# A minibinder against a DUF2190 domain-containing protein, mutation by mutation

The starting design is a 74-residue minibinder that lays its fourth strand alongside a strand of its target, a DUF2190 domain-containing protein.

Starting design: DVNIMEMRLLVKDDKKIIKKQKKLIYKKYKVYKIGVKKEKGKTYVVADIEEPYYFSAKEFIKAGAKGIKIRLKQ

Target: MSALTQPRNTQQRTGDVHDFPVAAATTVHQGGLTVLNGGYAAPGTTAVGLIAVGRAEETATAVSAGDASVRVKRGTFKFANSVAADLIAQADVGADCYIVDDQTVAKTSSANTRSVAGKIVAVDSDGVWVSVGLGL

The two are predicted to dock like this:
């Protein structure tokens, strides 16, 4: 294929919700911070190489990879804060935060053992608002 | 005023597996509607259930489900 020499009717998707195939032997829970690992959806965990894609809008379980898909919404969502050196504070607003699990975010990458969750939007007494998703 | 959940189970097109899945849904949940749908060459047991206190995929997988979804119905 070469570069275009004429107009193209490029197809479009709209909206903040996309379906992703779920990884083998995996459950993604509604409300959880959801990631892609090698292109398959899984709950957010402490691991490298994960791509945060948003909040799961339903619960889905797959035996083999892709036996279920899960609807994931990109946006700004509130997750639990961490403690001590990883406590996210007001001064951290605008910076990246990192995935601890599918409901918890942290200030640091813990020596590059964590994947990025998204950008910190606001900090409340009971959680952290994080902008999560592809293109955010 | 209770939430209705849509439950979908991906299964082989096998009468015995479908029957086992339907029985298990009735055993575990309050069922408003249940049926079988075929979409893009795949077979699903589909049910409208009252939102359960607890949901687990384990028994359905043991009974032959390959994929399970549950979501709020409107």
């Amino acid at each position: 294929m070469s570069a275009l020499t004429q107009p193209r009717n490029t197809q479009q998707r709209t909206g903040d919700v996309h379906d992703f195939p779920v990884a083998a032997a995996t459950t993604v829970h509604q409300g959880g911070l959801t990631v892609l690992n090698g292109g398959y959806a899984a709950p957010g965990t402490t691991a490298v190489g994960l791509i945060a894609v948003g909040r799961a809008e339903e619960t889905a379980t797959a035996v083999s990879a892709g036996d279920a898909s899960v609807r994931v919404k990109r946006g700004t969502f509130k997750f639990a804060n961490s403690v001590a050196a990883d406590l996210i504070a007001q001064a951290d607003v605008g910076a990246d935060c990192y995935i601890v699990d599918d409901q918890t975010v942290a200030k640091t990458s813990s020596a590059n053992t964590r994947s990025v969750a998204g950008k910190i939007v606001a900090v409340d007494s009971d959680g952290v608002w994080v902008s999560v998703g592809l293109g955010l | 005023d209770v939430n209705i959940m849509e439950m979908r189970l991906l299964v082989k097109d096998d009468k015995k597996i479908i029957k086992k899945q339907k029985k298990l849904i009735y055993k575990k949940y309050k069922v408003y509607k249940i049926g079988v749908k075929k979409e893009k060459g795949k077979t699903y047991v589909v049910a409208d259930i009252e939102e359960p206190y607890y949901f687990s995929a384990k028994e359905f997988i043991k009974a032959g489900a390959k994929g399970i979804k549950i979501r709020l119905k409107q």

Backbone hydrogen bonds join binder Lys66, Ile68 and Ile70 to target Val63, Thr61 and Thr59, respectively. Binder Lys69 and Arg71 form salt bridges with target Glu58, and Lys69 also hydrogen-bonds to target Ser69. From the binder's second helix, Ala57 rests on target Thr61 and Ile61 on target Val63, while binder Leu10 and Lys66 lie against target Asp67.

All structures and binding changes described here are computed by a model, and none is measured. Every mutation is in the binder, and each candidate is made from the best design so far.

## Candidate 1: Leu10 to Arg

How does the Leu10 to Arg variant bind compared with the starting design?

Result: It is predicted to bind about as well. On the first strand, leucine's packing against target Asp67 gives way to a salt bridge and a hydrogen bond to that residue's backbone. The new polar contacts may only repay the cost of taking charged groups out of water. Leu10 stays.

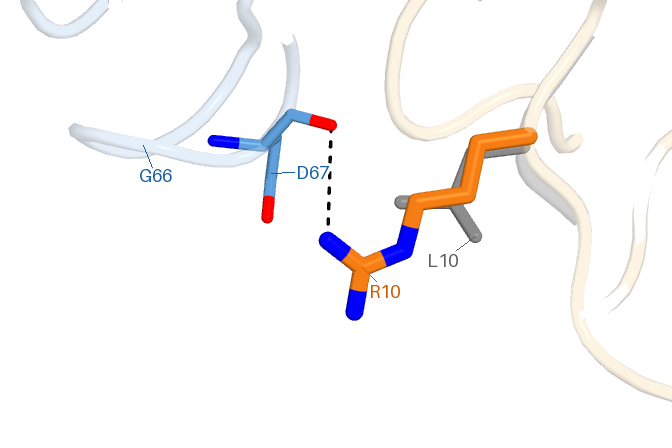
Leu10 to Arg near target Gly66 and Asp67, with the old side chain in gray, the new one in orange and target residues in blue. The close-ups each come from a single predicted structure, whose polar contacts are dashed; some don't hold up in repeat predictions, and the text doesn't count them.

## Candidate 2: Ile61 to Trp

Does Ile61 to Trp leave the target bound more firmly?

Result: No, far less firmly, according to the prediction. Isoleucine on the second helix makes a hydrophobic contact with target Val63, whereas the tryptophan variant has no reliable placement on the target. The large ring probably does not fit the space, and Ile61 is kept.

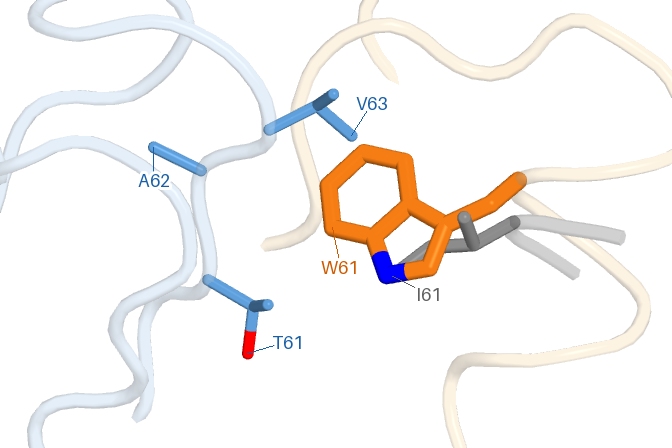
Ile61 to Trp, with target Thr61, Ala62 and Val63.

## Candidate 3: Arg71 to Lys

Does binding drop with Arg71 to Lys?

Result: Yes, predicted binding drops. Lysine on the fourth strand still touches target Glu58 but loses the salt bridge. It also escapes the nearby positive charge of the target's own Arg71, though apparently that relief is worth less than the bridge. The binder keeps its arginine.

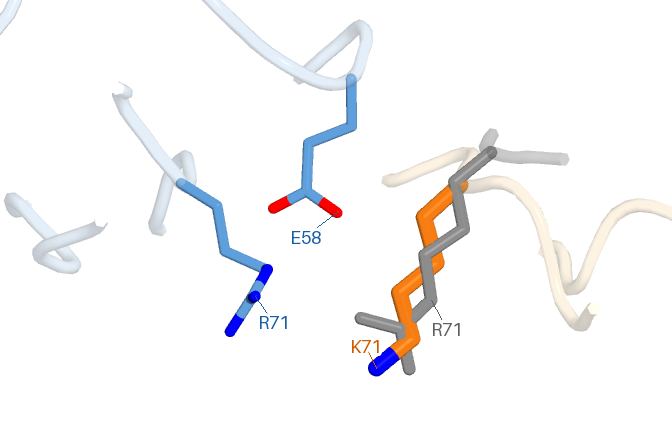
Binder Arg71 to Lys, with target Glu58 and Arg71.

## Candidate 4: Ile61 to Lys

How does Ile61 to Lys look for binding?

Result: Very poor; modelled binding deteriorates sharply. A flexible, charged side chain replaces the isoleucine that meets target Val63, and no dependable bound arrangement emerges. Valine offers a charge nothing to pair with, which may explain the loss. Ile61 stays.

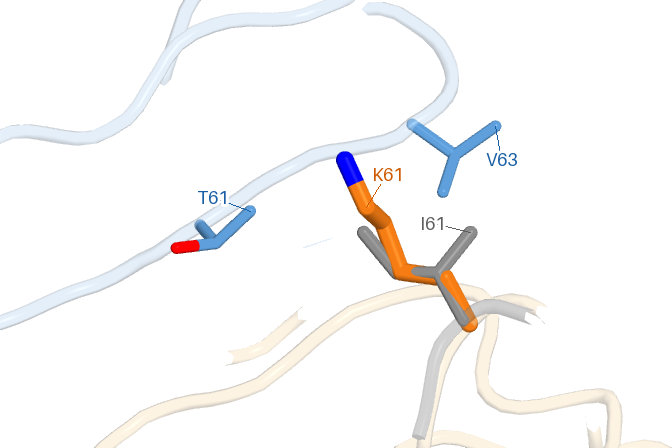
Ile61 to Lys beside target Thr61 and Val63.

## Candidate 5: Ile70 to Thr

Does Ile70 to Thr make this a better or a worse binder?

Result: A far worse binder, as computed. Ile70 meets target Thr59 through both backbone and side chain, but with threonine the binder's position becomes uncertain. Threonine keeps the branched shape that suits a strand, so the missing hydrophobic bulk is the likelier cause. The mutation is dropped.

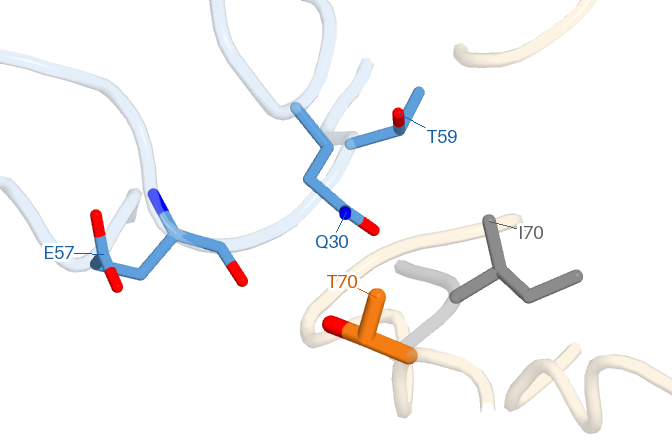
Ile70 to Thr, superimposed on the earlier design's pose, with target Gln30, Glu57 and Thr59.

## Candidate 6: Lys66 to Arg and Leu72 to Pro

Should Lys66 to Arg with Leu72 to Pro be considered a gain-of-binding variant?

Result: Yes, the predicted gain is large. Arg66 preserves the backbone bond to target Val63 and the packing against target Asp67, and it adds a salt bridge to that aspartate and a hydrogen bond to target Ser64. At the strand's other end, Pro72 settles against target Gln30, where leucine has no lasting contact. Either mutation or both could be responsible. Both are carried forward in the best design so far.

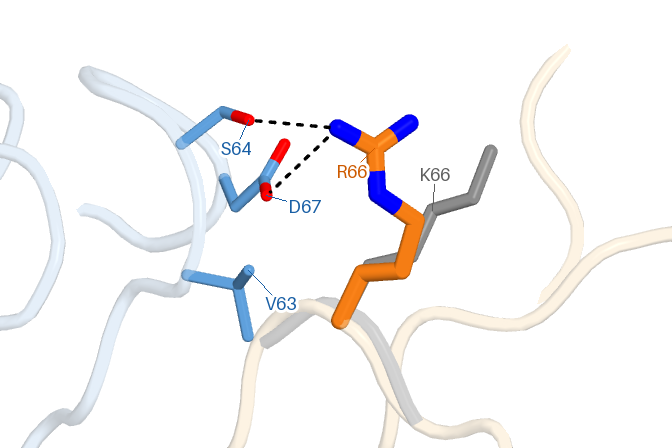
Lys66 to Arg, with target Val63, Ser64 and Asp67.

## Candidate 7: Ile61 to Trp and Arg66 to His

How does the variant with Ile61 to Trp and Arg66 to His compare with the best design so far?

Result: It is expected to bind far more weakly. Binder Ile61 and Arg66 both engage target Val63, with the arginine also reaching target Ser64 and Asp67, and replacing them leaves no well-defined complex. Tryptophan alone is very damaging in candidate 2, so histidine's share is unknown. Neither is kept.

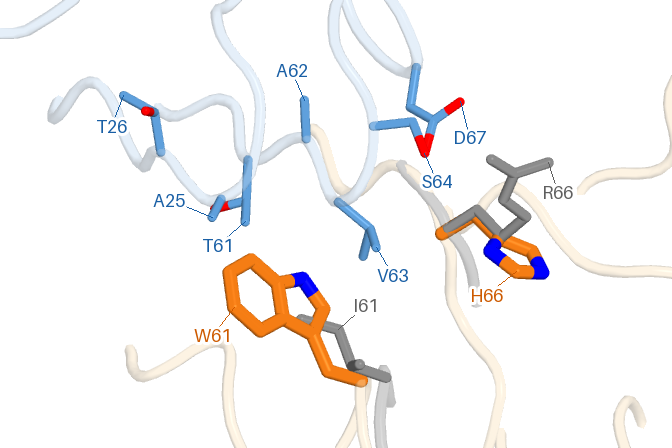
Ile61 to Trp and Arg66 to His, with target residues including Thr61, Val63, Ser64 and Asp67.

## Candidate 8: Met5 to Tyr

Is the target held more firmly after Met5 to Tyr?

Result: Yes, more firmly in the model. This first-strand position only grazes target Gln30 with either side chain, so its own contacts do not explain the gain. Elsewhere, binder Phe55 now packs against target Thr59 and binder Ile68 against target Thr61, while binder Arg66 and Ile70 lose their packing on target Asp67 and Thr59, respectively. Tyrosine may subtly change how the binder sits. Tyr5 is carried forward.

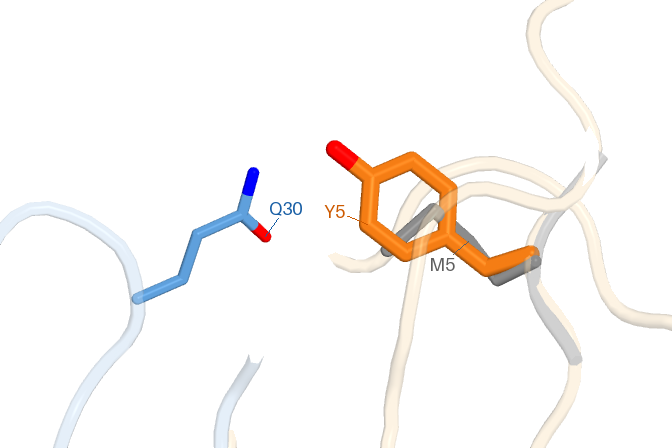
Met5 to Tyr near target Gln30.

## Candidate 9: Arg66 to Lys and Gly67 to Thr

Does binding fall when Arg66 to Lys is combined with Gly67 to Thr?

Result: Yes, computed binding falls steeply. Threonine presses on target Asp67 and Ala68, which glycine hardly reaches, but binder position 66 loses its backbone bond to target Val63. Binder Lys69 also loses a hydrogen bond to target Ser69, and new packing on target Thr27 and Ala60 does not compensate. Threonine may pry the strands apart, although its effect is not isolated here. Both mutations are dropped.

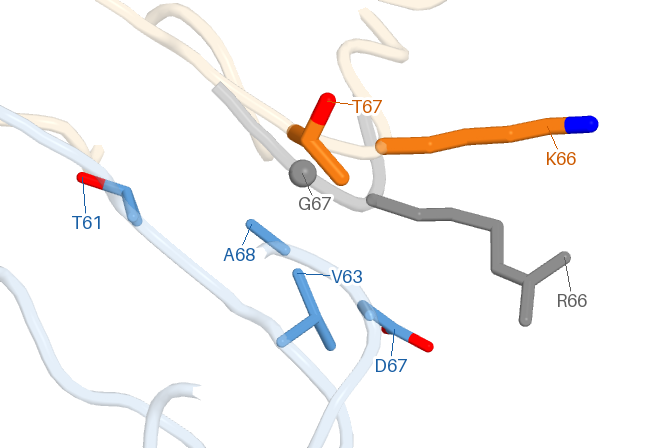
Arg66 to Lys and Gly67 to Thr, with target Thr61, Val63, Asp67 and Ala68.

## Candidate 10: Gly67 to Tyr

What is the outlook for binding with Gly67 to Tyr?

Result: Poor, with a large predicted loss. Tyrosine turns glycine's glancing contact with target Ala68 into packing, and binder Tyr5 and Phe55 gain packing on target Gln30 and Thr27. However, the backbone bond to target Val63 disappears, along with a hydrogen bond to target Ser69 and binder Leu10's contact with target Asp67. The ring seems to wedge open the strand pairing, and it is not kept.

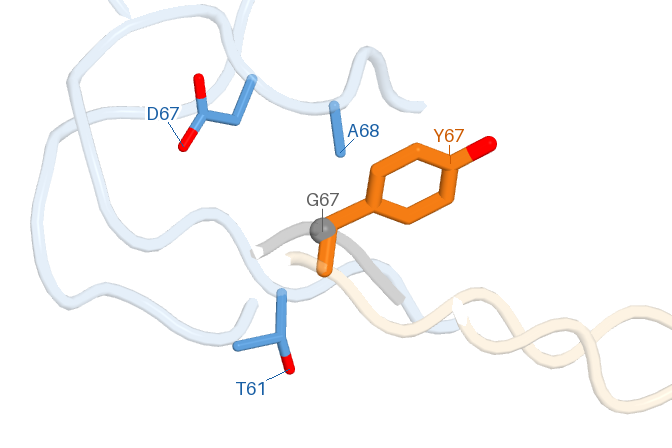
Gly67 to Tyr, with target Thr61, Asp67 and Ala68.

## Candidate 11: Arg66 to Ile

Is the binder better or worse for Arg66 to Ile?

Result: Neither; predicted binding stays comparable. Isoleucine maintains the backbone bond to target Val63 and leans on target Asp67, while binder Leu10 loses its contact there. This suggests that a positive charge is not essential at binder position 66. Arg66 remains.

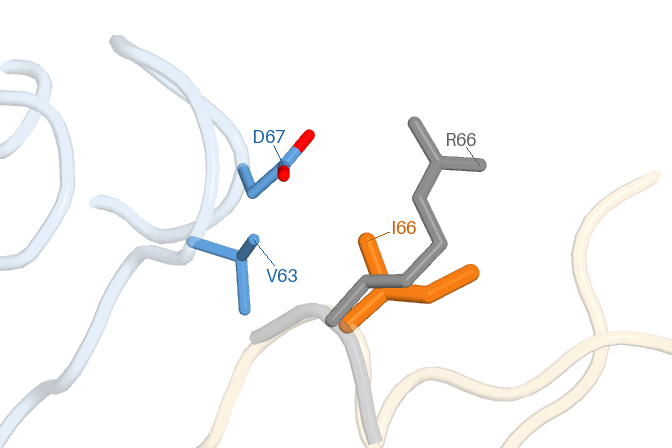
Arg66 to Ile beside target Val63 and Asp67.

## Candidate 12: Leu10 to Ala and Ile68 to His

Do Leu10 to Ala and Ile68 to His together give a gain in binding?

Result: No, they bring a heavy computed loss. Beforehand, binder Leu10 touches target Asp67, and binder Ile68 both hydrogen-bonds to and packs against target Thr61. Afterward, the binder cannot be placed with any certainty. A polar ring in the middle of the pairing strand is a plausible cause, but the two effects cannot be separated. Neither mutation is kept.

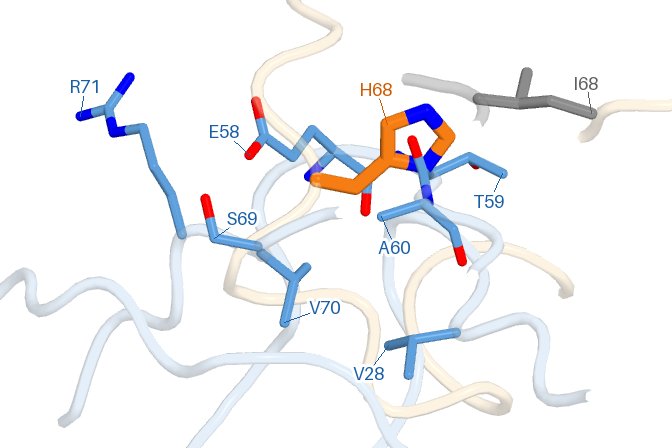
Ile68 to His, superimposed on the earlier design's pose, with target residues including Glu58, Thr59, Ala60 and Ser69.

## Candidate 13: Ile68 to Ser

How does the Ile68 to Ser variant bind relative to the best design so far?

Result: Far more weakly, the model predicts, and it finds no settled way to dock. Serine could in principle make isoleucine's backbone bond to target Thr61, but it has little surface for packing and less tendency to form a strand. The side chain therefore appears to support the pairing. Ile68 stays.

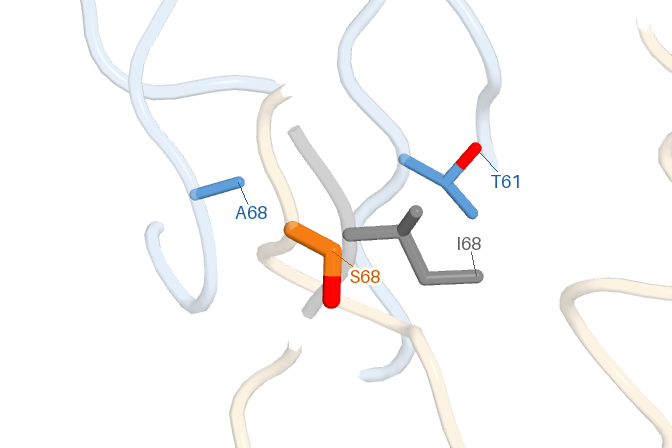
Ile68 to Ser, overlaid on the earlier design's pose, with target Thr61 and Ala68.

## Candidate 14: Lys30 to Tyr and Arg66 to Lys

Do Lys30 to Tyr and Arg66 to Lys give a firmer hold on the target?

Result: No, the predicted hold is much weaker. Binder position 30 lies in a loop and makes no persistent target contact in either form, while Lys66 keeps arginine's backbone bond to target Val63. The contacts do not account for this loss. Both mutations are dropped.

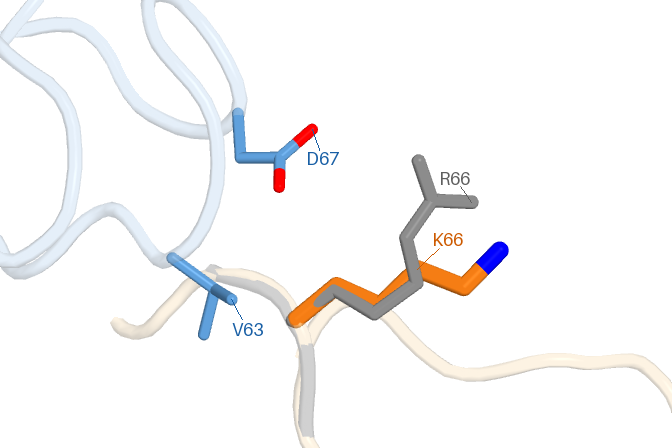
Arg66 to Lys, with target Val63 and Asp67.

## Candidate 15: Ile61 to Ala and Arg66 to Val

Does binding decline with Ile61 to Ala plus Arg66 to Val?

Result: Yes, modelled binding declines greatly. Binder Val66 retains the backbone bond and adds packing against target Val63 and Asp67, but binder Ala61 scarcely reaches the valine that isoleucine covers. That thinner contact is a likely contributor, given the other variants at position 61, though alanine is not tested alone. Neither is carried forward.

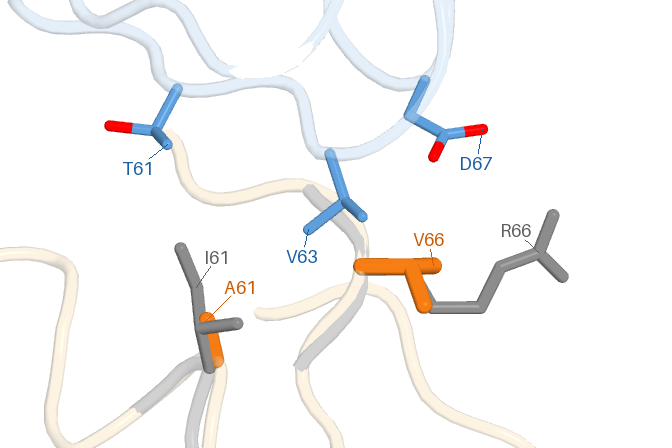
Ile61 to Ala and Arg66 to Val, with target Thr61, Val63 and Asp67.

## Candidate 16: Ala65 to Gln

How does binding fare with Ala65 to Gln?

Result: Badly; it is predicted to be far weaker. Ala65, in the loop before the fourth strand, only brushes target Val63, yet the glutamine variant has no convincing bound position. So light a contact does not explain the result, but the loop may lack room for a longer side chain. Ala65 stays.

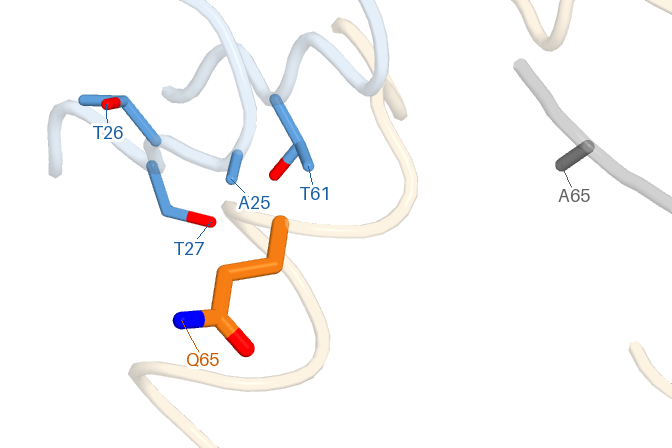
Ala65 to Gln, overlaid on the earlier design's pose, with target Ala25, Thr26, Thr27 and Thr61.

## Candidate 17: Gly67 to Ala

Does Gly67 to Ala turn the design into a better or a worse binder?

Result: A better binder, by prediction. Alanine nestles against target Asp67 and Ala68, which glycine only skims, and the neighboring backbone bond to target Val63 survives. Binder Phe55 gains packing on target Thr27, while binder Leu10 loses its own on target Asp67. A methyl group seems small enough to fill the gap without separating the strands. Ala67 joins the best design so far.

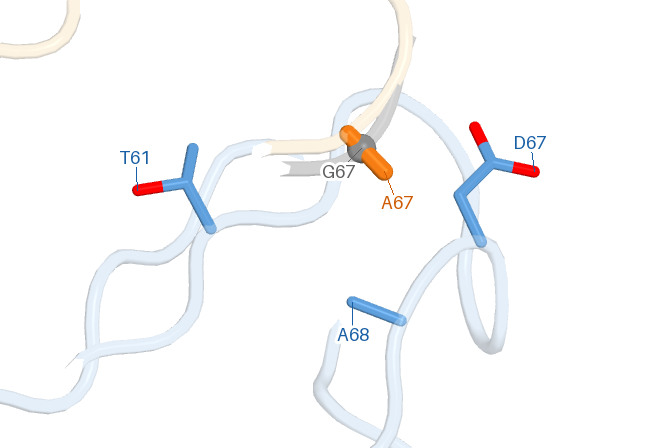
Gly67 to Ala, with target Thr61, Asp67 and Ala68.

## Candidate 18: Arg66 to Ile

With Ala67 now in the binder, does Arg66 to Ile count as a gain-of-binding mutation?

Result: No, its computed effect is about neutral. Isoleucine trades the salt bridge with target Asp67 for packing against the same residue, and the backbone bond to target Val63 persists. The two kinds of contact appear to be worth about the same here. Arg66 is retained.

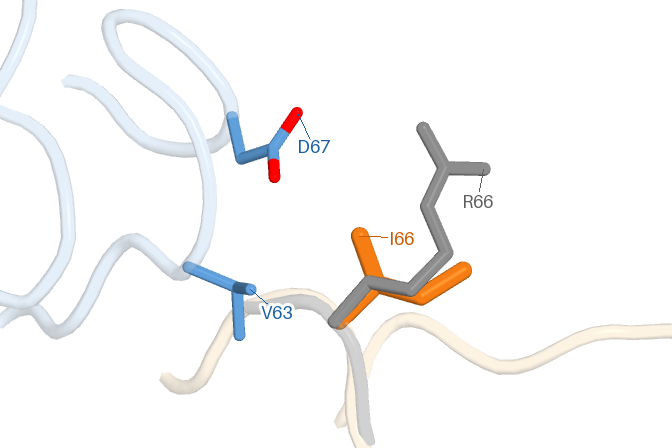
Arg66 to Ile, with target Val63 and Asp67.

## Candidate 19: Ala67 to Trp

How does the Ala67 to Trp variant bind compared with the best design so far?

Result: It is predicted to bind much more weakly. Tryptophan still rests on target Ala68 but no longer on target Asp67. Binder Arg66 loses both its backbone bond to target Val63 and its salt bridge, and binder Ile68 stops packing against target Thr61, although binder Lys69 gains a contact with target Ala60. As with tyrosine, the bulk probably lifts this end of the strand. Ala67 stays.

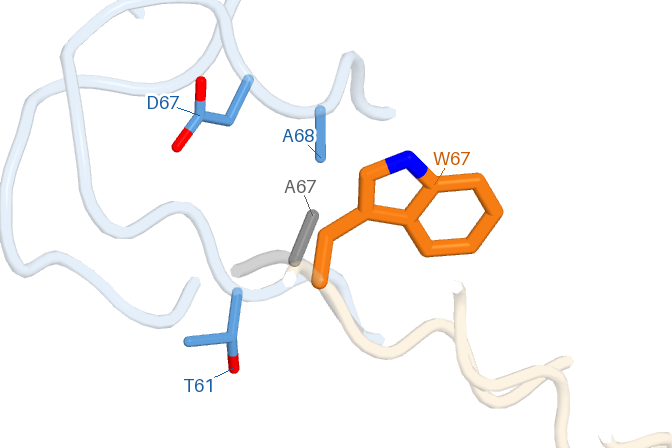
Ala67 to Trp, with target Thr61, Asp67 and Ala68.

## The overall best design

Candidate 17 is the best overall, carrying Met5 to Tyr, Lys66 to Arg, Gly67 to Ala and Leu72 to Pro. It is predicted to bind far better than the starting design, and its interface is modelled with confidence.

Final sequence: DVNIYEMRLLVKDDKKIIKKQKKLIYKKYKVYKIGVKKEKGKTYVVADIEEPYYFSAKEFIKAGARAIKIRPKQ

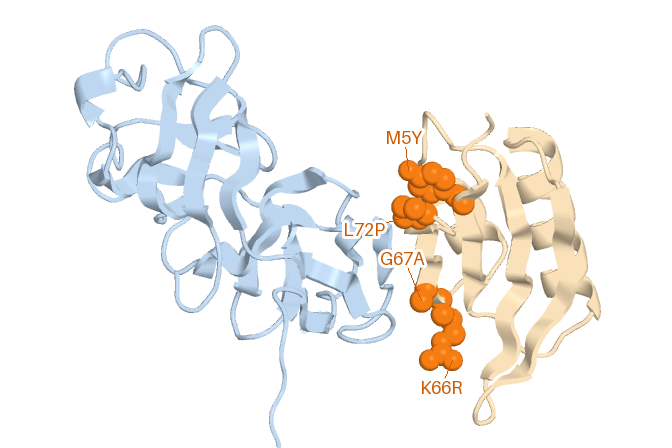
The whole final complex, with the target in pale blue, the binder in pale orange and the side chains that differ from the start as orange spheres.

## What this target wants from a binder

The predictions favor an intact strand pairing between binder positions 66, 68 and 70 and target Val63, Thr61 and Thr59. They favor hydrophobic isoleucine at binder positions 68 and 70, and also at helix position 61, where it meets target Val63. Binder Phe55 and Ala57 add packing on target Thr27, Thr59 and Thr61. At binder position 67, alanine does best, apparently because it reaches the target without disturbing the pairing.

Near target Glu58, the favored design keeps the Lys69 salt bridge, and arginine outperforms lysine at binder position 71, although Arg71 is not among the final design's steady contacts. Charge seems to matter less near target Asp67, where arginine and isoleucine at binder position 66 do about equally well. Binder Tyr5 helps, perhaps indirectly, and Pro72 against target Gln30 is supported only as part of a pair with Arg66.

The predictions argue against aromatic bulk at binder position 67, tryptophan or lysine at 61, small polar residues at 68 or 70, and glutamine at 65. Added packing is favored only where the backbone hydrogen bonds between the two strands remain in place.